# Nanobody variants against a nuclear transport factor 2 family protein

The target was a nuclear transport factor 2 family protein from Myxococcaceae.

Target sequence: MLKPLATCLMLLALAAHAAAPKPEDAVIEALHAGCEAFRTGNESLAAGFLGDGFTLTDTSGNVTTREQTLLELRNKEPRYEVFRNHDMKVRLYGDTAVVNGITSLKGVAGGKPFTSELRFTDTLIKRNGKWRLVASHVSPLPKPKEEKQGRAAPAGR

Starting nanobody, numbered sequentially along the chain: QVQLVESGGGLVQAGGSLRLSCAASGWTFSVSPMGWYRQAPGKQRELVAAIRSDGSTKYGDSVKGRFTISRGNAKNTVYLQMNSLSVEDTAVYYCARWFPLLVVASGEPIAAYWGQGTQVTVSS

Predicted structure:
């Protein structure tokens, strides 16, 4: 009489945890793949990641559409060395995800190096088993010291 | 290779008008945010006017009501109509383009491309 039902239930609970990845992990993986598409300038991969009707709202109030984003990517400008999302917190609502996080950027634009730090809110929709980005909204995440990129200067042009 | 080319600068008497043009070349067509900055001798470069992808605009305080930015039929082209010019408007005027994800700590866009500049000189 030393095979308690509690032991079987504990083993089943452990197996369930080990066997199932968290649904949030699929959203995070999609965002990492999207970052890599942008970092490498891969328009085809970016087109598969951006959902129909995608918009990006930036800190100046400018709204960039899916078509405009893909055209900019085709131009390969800016050229990213680092395009990394981190500190992501995923909230799931069925086939909709809202993600808050930080995007760290490094690269070259107009022949000059840049770095940028942005807090984002992203909305993704799952379609045909794949998470696609349908909206992004960013605001600046200032660095603690003076602006490292500085204002663009006309000298040297 | 991507270039921004300004035109329309020159010498004008106070109270006069000038129209500056800026065209982007070397790109696949794009409706990008663009703007005009100016730099007077001994001063920092300052924003004059900006036009967003949706056509909305922003102006520096010193030019509101006198200057108008617009986008041409070729969506990679912008204009700056400058009316009621004064000697304080004398500067090199630069066309600029920025990308949505490139900002400084203050939230201002970082212009990624600059033209060579066009001189505007307002005589009294």
């Amino acid at each position: 009489m030393l095979k308690p039902l509690a032991t079987c239930l504990m083993l089943l609970a452990l197996a369930a945890h080990a066997a199932a990845p968290k649904p949030e992990d699929a959203v995070i993986e999609a965002l990492h793949a999207g970052c890599e598409a942008f970092r490498t300038g891969n328009e085809s991969l970016a087109a598969g990641f951006l959902g129909d009707g995608f918009t990006l709202t930036d800190t100046s109030g400018n709204v960039t559409t899916r078509e405009q984003t893909l055209l900019e990517l085709r131009n390969k400008e800016p050229r990213y060395e680092v395009f990394r999302n981190h500190d992501m917190k995923v909230r799931l609502y069925g086939d909709t995800a809202v993600v808050n996080g930080i995007t760290s950027l490094k690269g070259v634009a107009g022949g000059k190096p840049f770095t940028s730090e942005l807090r984002f809110t992203d909305t993704l929709i799952k379609r045909n088993g794949k998470w696609r980005l349908v909206a992004s909204h960013v605001s600046p995440l200032p660095k603690p010291k003076e602006e490292k990129q500085g204002r663009a200067a006309p000298a040297g042009r | 290779q991507v270039q921004l080319v300004e035109s329309g600068g020159g010498l004008v008497q106070a109270g006069g008008s000038l129209r500056l043009s800026c065209a982007a070349s070397g790109w696949t067509f794009s409706v990008s945010p663009m703007g005009w900055y100016r730099q007077a001798p001994g001063k920092q470069r300052e924003l004059v006017a900006a036009i967003r992808s949706d056509g909305s605009t922003k102006y520096g305080d010193s030019v509101k009501g006198r200057f108008t930015i617009s986008r041409g039929n070729a969506k990679n082209t912008v204009y700056l109509q400058m009316n009621s010019l004064s000697v304080e408007d004398t500067a090199v005027y630069y066309c600029a383009r920025w990308f949505p994800l490139l900002v400084v700590a203050s939230g201002e866009p970082i212009a990624a491309y600059w033209g060579q500049g066009t001189q505007v000189t307002v005589s009294s």

All structures and binding effects described here were computed, and none was measured.

## CDR3 and the target's Glu77 loop

Round 1 changed the binder's Phe99 to Gly and Ala112 to Ile, both in CDR3. Under this variant, interaction with the target was predicted to be strongly disfavoured. Phe99 had rested against target Glu72, Glu77 and Pro78, and Ala112 against target Ala109. The variant could not be placed reliably. Glycine may have removed useful packing and loosened the loop, although its effect was not separated from that of the bulkier isoleucine. The starting design remained the template, the design on which the next variant was built.

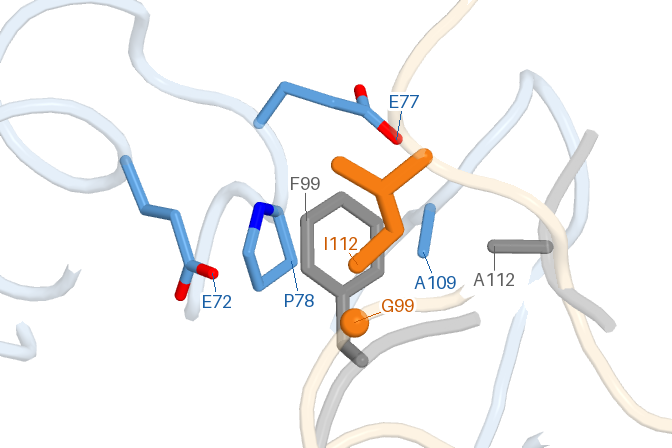
Phe99 to Gly and Ala112 to Ile near target Glu72, Glu77, Pro78 and Ala109, with old side chains gray, new ones orange and target residues blue. These views use one predicted model apiece and draw its polar contacts as dashes; the text follows the consensus of the predictions, so the two can differ.

For round 2, Pro33 to Leu in CDR1 and Tyr113 to Arg in CDR3, the prediction was improved binding relative to the template. Leu33 lay against target Asn62, as the proline had. Tyr113 had hydrogen-bonded to target Glu77 and touched Gly110, whereas Arg113 formed a salt bridge with Glu77. Binder Ser53 also gained a hydrogen bond to the target's Val63 backbone. Charge pairing plausibly helped, but neither mutation was tested alone. Both were carried forward.

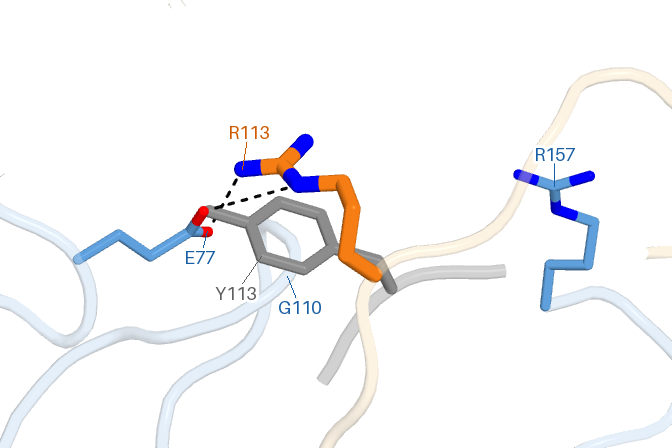
Tyr113 to Arg beside target Glu77, Gly110 and Arg157.

## CDR2 and CDR3 side chains at the rim

The takeaway from round 3, Lys58 to Asn in CDR2, was that predicted binding held about steady. The lysine had no persistent partner, and in a shifted pose the asparagine only grazed Gly156 and Arg157 at the target's C terminus. This position appeared to contribute little, and the template was kept.

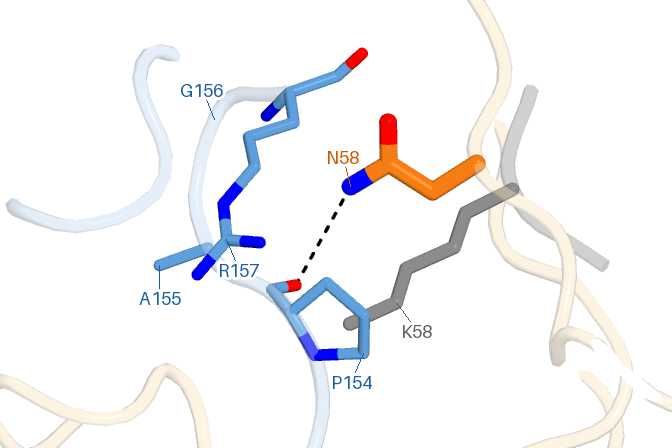
Lys58 to Asn near target Pro154, Ala155, Gly156 and Arg157.

What Val104 to Asp produced in round 4 was tighter predicted binding. This CDR3 valine had only brushed target Thr59, and the aspartate made no lasting contact. However, the pose shifted, and neighbouring Val103 gained packing against target Ser116 and Leu118. The benefit was therefore probably indirect: a polar residue at a largely unengaged position may have let the loop settle more closely. Asp104 entered the template.

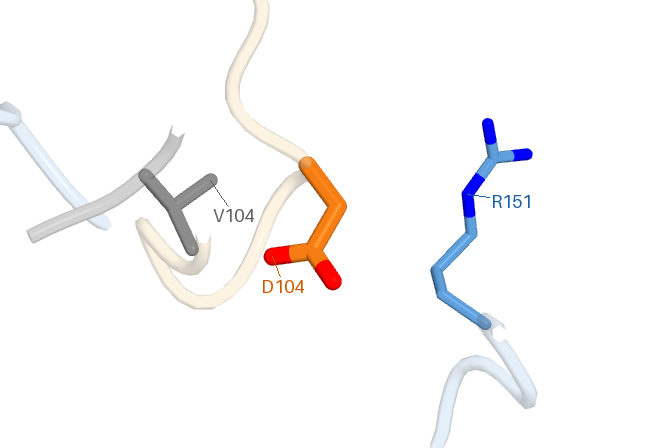
Val104 to Asp with target Arg151, the old binder superimposed on the new pose.

## The CDR3 loop and the target's strands

Round 5 combined Pro100 to Glu, Leu101 to Tyr, Asp104 to Asn and Gly107 to Glu. With these CDR3 mutations, the modelled interaction was heavily disfavoured. Pro100 had contacted target Leu56 and Asp58, while Leu101 sat among target Leu56, Phe83, Leu105, Leu118 and Val138. The other two positions had made little or no contact. No dependable pose emerged, possibly because a carboxylate near Asp58 and a large, hydroxyl-bearing ring in that hydrophobic pocket were poor matches. The template was unchanged.

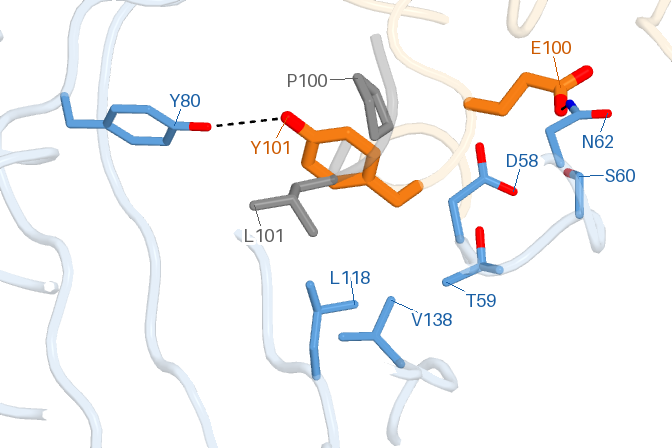
Leu101 to Tyr and Pro100 to Glu near target Asp58, Tyr80, Leu118 and Val138.

In round 6, Ala105 to Trp with Ala112 to Asn, binding was computed to be much weaker than the template's. Trp105 preserved the backbone hydrogen bond to target Lys143. Asn112 replaced packing against target Ala109 with a hydrogen bond to its backbone, and binder Pro100 traded target Leu56 for Glu72. These modest changes did not explain so large a loss. Neither mutation was retained.

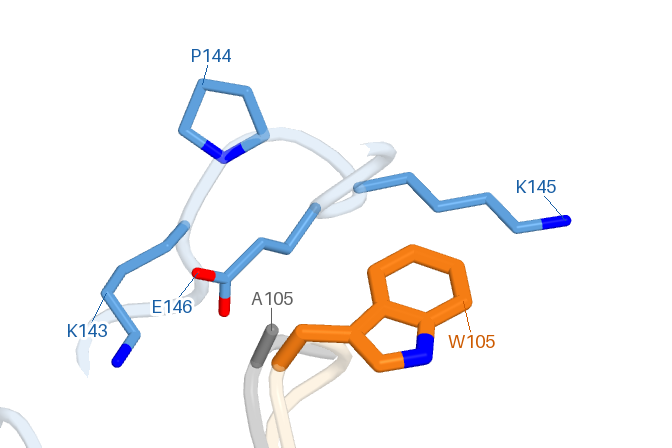
Ala105 to Trp alongside target Lys143, Pro144, Lys145 and Glu146.

The result for Gly107 to Leu, in round 7, was that expected binding stayed roughly level. The glycine had skimmed target Pro140 and Pro142, whereas the leucine lay against target Ser60 in a shifted pose. Binder Val103 exchanged packing against target Thr59 for a backbone hydrogen bond to it, and Arg45 reached target Pro154. Meanwhile, Leu101 lost its hydrogen bond to target Ser116, and Pro100 again traded target Leu56 for Glu72. Gains and losses apparently cancelled, and the template kept Gly107.

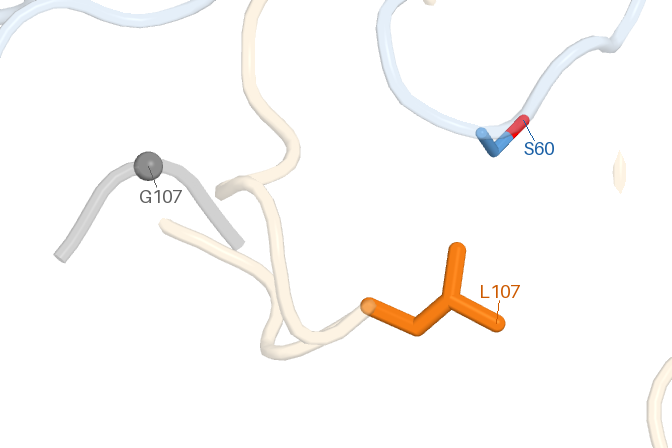
Gly107 to Leu beside target Ser60, the old binder superimposed on the new pose.

Round 8 introduced Leu33 to His, Trp98 to Val, Phe99 to Asn and Val103 to Tyr. What these produced was far weaker predicted binding. Leu33 had contacted target Asn62, Phe99 had covered target Glu77 and Pro78, and Trp98 had no stable partner. Val103 had fitted among target Thr59, Ser116 and Leu118, a space that may be too tight for tyrosine. Without a trustworthy pose, the cause remained uncertain, and the variant was set aside.

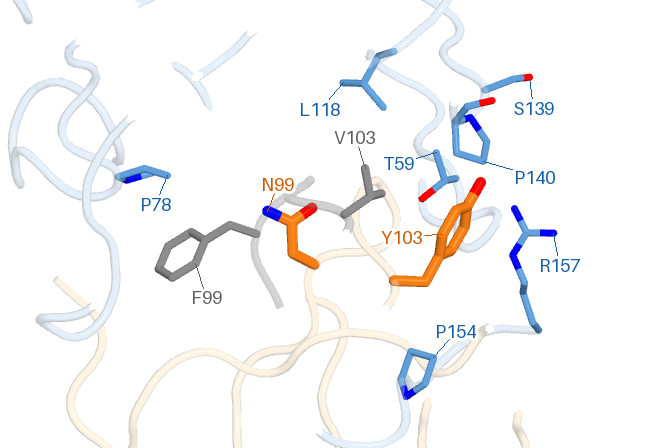
Val103 to Tyr and Phe99 to Asn, overlaid on the earlier pose, near target Thr59, Pro78 and Leu118.

Under the round 9 variant, Thr28 to Leu, Lys58 to Gln, Leu102 to Tyr and Glu108 to Gln, interaction was predicted to be sharply disfavoured. Of the replaced residues, only Leu102 had engaged the target consistently, at Pro78 and Phe114. A larger, more polar tyrosine might have disturbed that nonpolar contact. However, the complex was too uncertain to inspect, and indirect effects of the other mutations could not be excluded. The template stood.

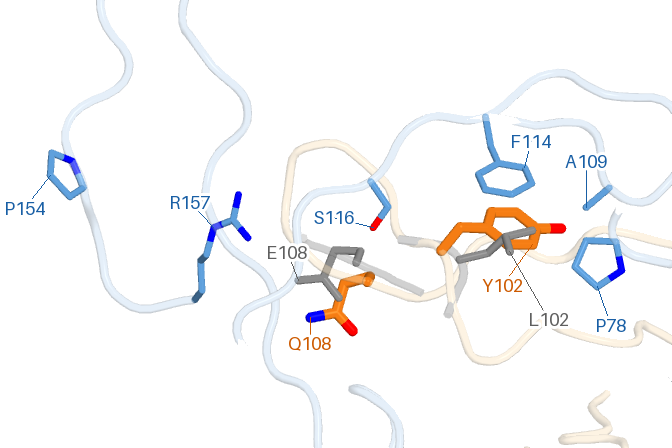
Leu102 to Tyr and Glu108 to Gln with target Pro78, Phe114, Pro154 and Arg157.

For round 10, Leu33 to Ile, Arg97 to Phe, Leu101 to Phe and Gly107 to Phe, the prediction was greatly weakened binding relative to the template. No reliable binding mode was found. Replacing Arg97 removed the charge that had paired with target Glu72, and Phe101, although hydrophobic, may have been the wrong shape for the pocket that leucine filled. Leu33 had contacted target Asn62, and Gly107 had been marginal. None of the mutations could be singled out, and none was kept.

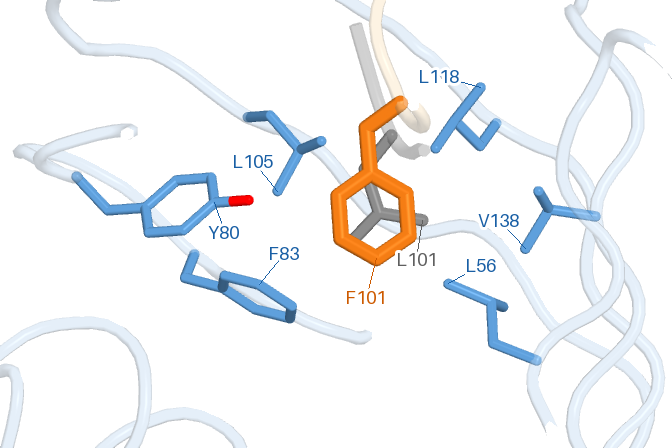
Leu101 to Phe among target Leu56, Tyr80, Phe83, Leu105, Leu118 and Val138.

The takeaway from round 11, Leu101 to Gly and Val103 to Phe, was that modelled binding deteriorated severely. Both original residues had hydrogen-bonded through their backbones to target Ser116 and packed against target Leu118. The variant had no well-defined pose. Glycine would be expected to leave the hydrophobic pocket empty, while phenylalanine may have crowded the adjacent strand. The template was retained.

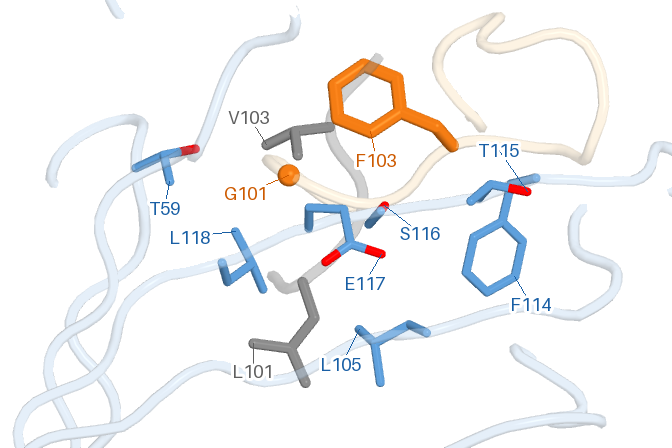
Leu101 to Gly and Val103 to Phe, overlaid on the earlier pose, near target Thr59, Leu105, Ser116 and Leu118.

## The three CDRs around target Asn62, Pro78 and Lys143

Round 12 changed Val31 to Leu, Phe99 to Leu, Pro100 to Leu and Pro109 to Ala. Together they produced much weaker computed binding. Val31 had made a backbone hydrogen bond to target Asn62 and touched Gln68. Phe99 had met target Glu77 and Pro78, and Pro100 target Leu56 and Asp58, while Pro109 made only glancing contact. The variant could not be positioned with confidence. Since every replacement was nonpolar, altered shape or lost proline rigidity seemed the likelier causes. The mutations were dropped.

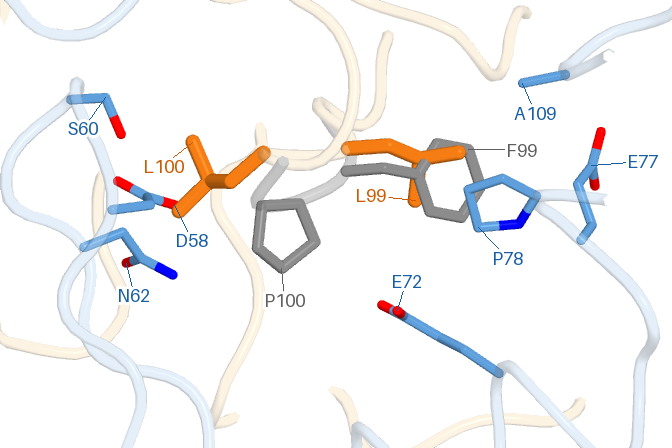
Pro100 to Leu and Phe99 to Leu, overlaid on the earlier pose, near target Asp58, Glu72, Glu77 and Pro78.

With Ser53 to Asp and Phe99 to Ser in round 13, the predicted interaction was strongly disfavoured. Ser53 in CDR2 had hydrogen-bonded to target Asn62 and the backbone of Val63. A charged aspartate side chain cannot donate a hydrogen bond as a hydroxyl can, and Ser99 would offer little nonpolar surface to target Pro78. Either could have mattered, but no credible pose was available to distinguish them. The template stayed as it was.

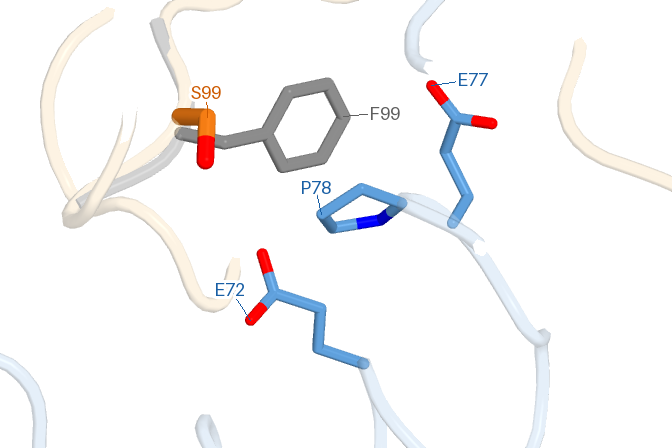
Phe99 to Ser near target Glu72, Glu77 and Pro78.

In round 14, Arg52 to Tyr with Gly107 to Ile, binding was computed to be weaker than the template's. Arg52 had hydrogen-bonded to the backbone of target Ser60, whereas Tyr52 simply lay against target Gly61 and Asn62. Ile107 found no steady partner. As the pose shifted, binder Pro100 lost target Leu56 and binder Ala112 lost target Ala109. Aromatic packing may have been a poor substitute for the hydrogen bond, though the mutations were not separated. Neither was adopted.

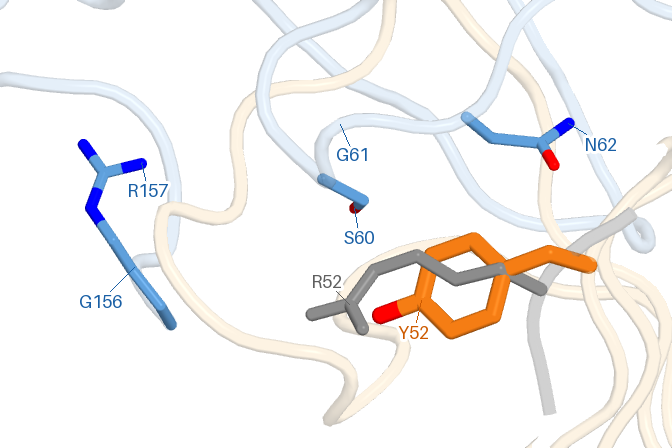
Arg52 to Tyr beside target Ser60, Gly61 and Asn62.

The result for round 15, Ser53 to Val, Lys58 to Glu, Pro100 to Lys and Leu101 to Ile, was that predicted binding fell steeply. No convincing complex was obtained. Valine lacked the hydroxyl that Ser53 had offered near target Asn62 and Val63, and Lys100 replaced a compact ring beside target Leu56 with a flexible, charged chain. Isoleucine's different branching may also have fitted the pocket poorly. Binder Lys58 had no steady contact to lose. The template was kept.

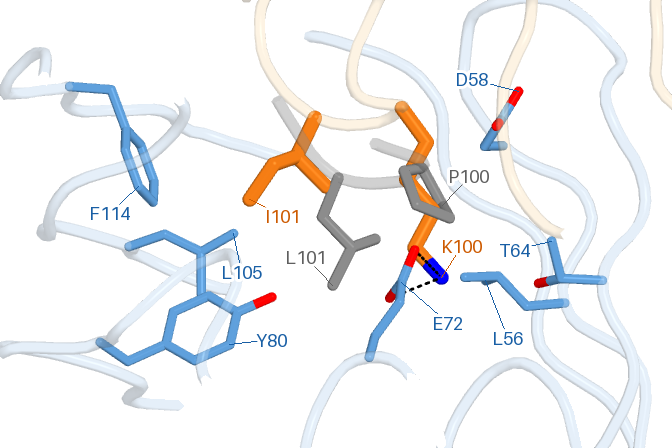
Leu101 to Ile and Pro100 to Lys near target Leu56, Asp58, Tyr80 and Leu105.

What Trp27 to Phe and Ala105 to Asp produced in round 16 was essentially unaltered predicted binding. Trp27 had grazed target Leu71, and Phe27 lightly touched both Gln68 and Leu71 on that helix. Asp105 kept the backbone hydrogen bond to target Lys143 and added packing and a salt bridge with it, while binder Thr28 gained hydrogen bonds to target Gln68. The extra polar contacts brought no clear benefit, perhaps because they only repaid the cost of displacing water. The variant was not carried forward.

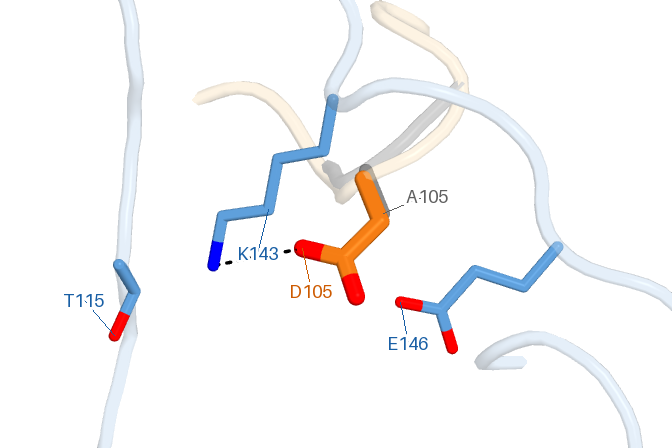
Ala105 to Asp with target Thr115, Lys143 and Glu146.

Under the round 17 variant, Thr28 to Ser, Ala50 to Pro, Ser53 to Tyr and Leu102 to Phe, the modelled interaction was disfavoured. Tyr53 kept the backbone hydrogen bond to target Asn62 but lost the serine's other bonds to Asn62 and Val63. Phe102 reached target Ala109 as well as Pro78 and Phe114, yet neighbouring Val103 no longer packed against target Ser116 and Leu118. Ser28 scarcely met the target, and Pro50 had no steady contact. The losses probably outweighed the added aromatic contact, and the template remained.

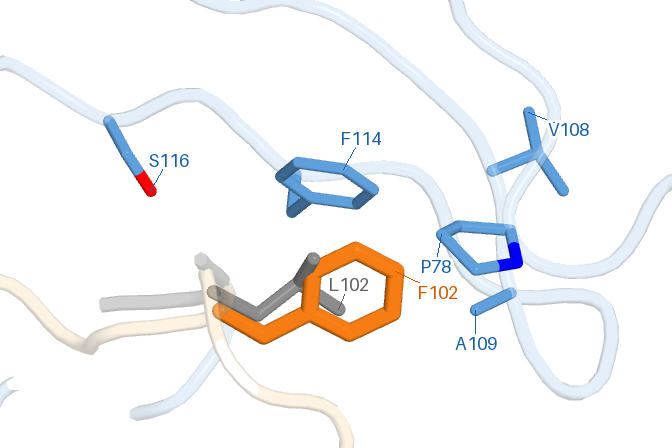
Leu102 to Phe among target Pro78, Val108, Ala109, Phe114 and Ser116.

For round 18, Val31 to Thr, Arg97 to Tyr, Phe99 to Pro and Leu102 to Thr, the prediction was improved binding relative to the template. Thr31 kept the backbone hydrogen bond to target Asn62 and, in place of valine's contact with Gln68, hydrogen-bonded to target Thr64 and packed against Thr64 and Thr65. Nearby, binder Trp27 gained contacts with target Glu72 and Asn75, and the Thr28 backbone bonded to target Gln68.

In CDR3, Tyr97 gave up the salt bridge to target Glu72 and only brushed Glu77. Pro99 lost target Glu77 but retained Pro78, and Thr102 still met target Pro78 and Phe114. Closer CDR1 engagement and a stiffer CDR3 were plausible explanations, but no single mutation could be credited. All four were kept.

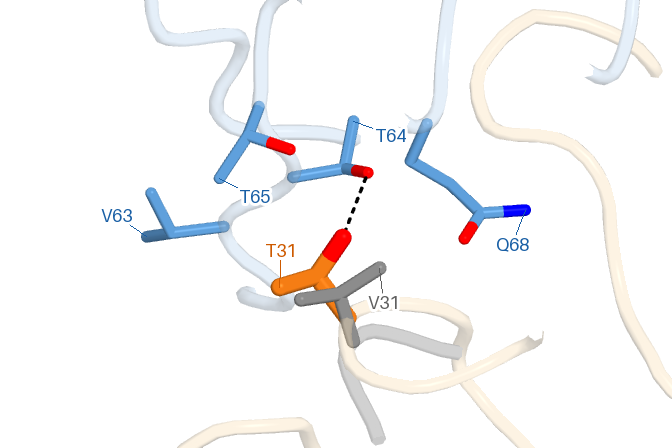
Val31 to Thr beside target Val63, Thr64, Thr65 and Gln68.

## The interface as a whole

The round 18 variant was the best of the series, with a confidently modelled interface and far better predicted binding than the start. It carried Val31 to Thr, Pro33 to Leu, Arg97 to Tyr, Phe99 to Pro, Leu102 to Thr, Val104 to Asp and Tyr113 to Arg.

Final sequence: QVQLVESGGGLVQAGGSLRLSCAASGWTFSTSLMGWYRQAPGKQRELVAAIRSDGSTKYGDSVKGRFTISRGNAKNTVYLQMNSLSVEDTAVYYCAYWPPLTVDASGEPIAARWGQGTQVTVSS

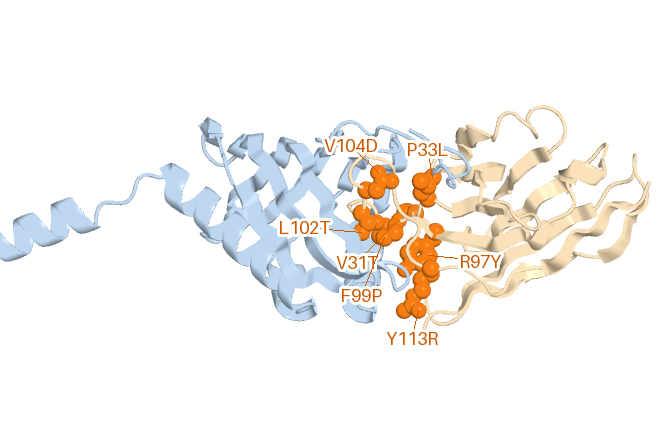
The whole final complex, with the target pale blue, the binder pale orange and side chains that differ from the start shown as orange spheres.

The predictions favoured a compact, nonpolar CDR3 core: Pro100 against target Leu56 and Asp58, Leu101 in the hydrophobic pocket, and Val103 beside target Thr59, with the latter two bonding through their backbones to target Ser116. Proline at binder position 99 and threonine at 102 sufficed to contact target Pro78. Aspartate was preferred to valine at 104, the only improvement traced to a single mutation.

Around this core, the favoured binder offered small hydroxyl side chains at 31 and 53 to the target's Asn62 to Thr65 strand, with Leu33 packed alongside. It also presented Arg52 to the target's Ser60 backbone and Arg113 to target Glu77. The predictions argued against replacing binder Ser53, Pro100 or Leu101 and against aromatic residues at 102 or 103, although all of these were tested only in combination with other mutations. Extra contacts at the rim did not by themselves ensure better predicted binding.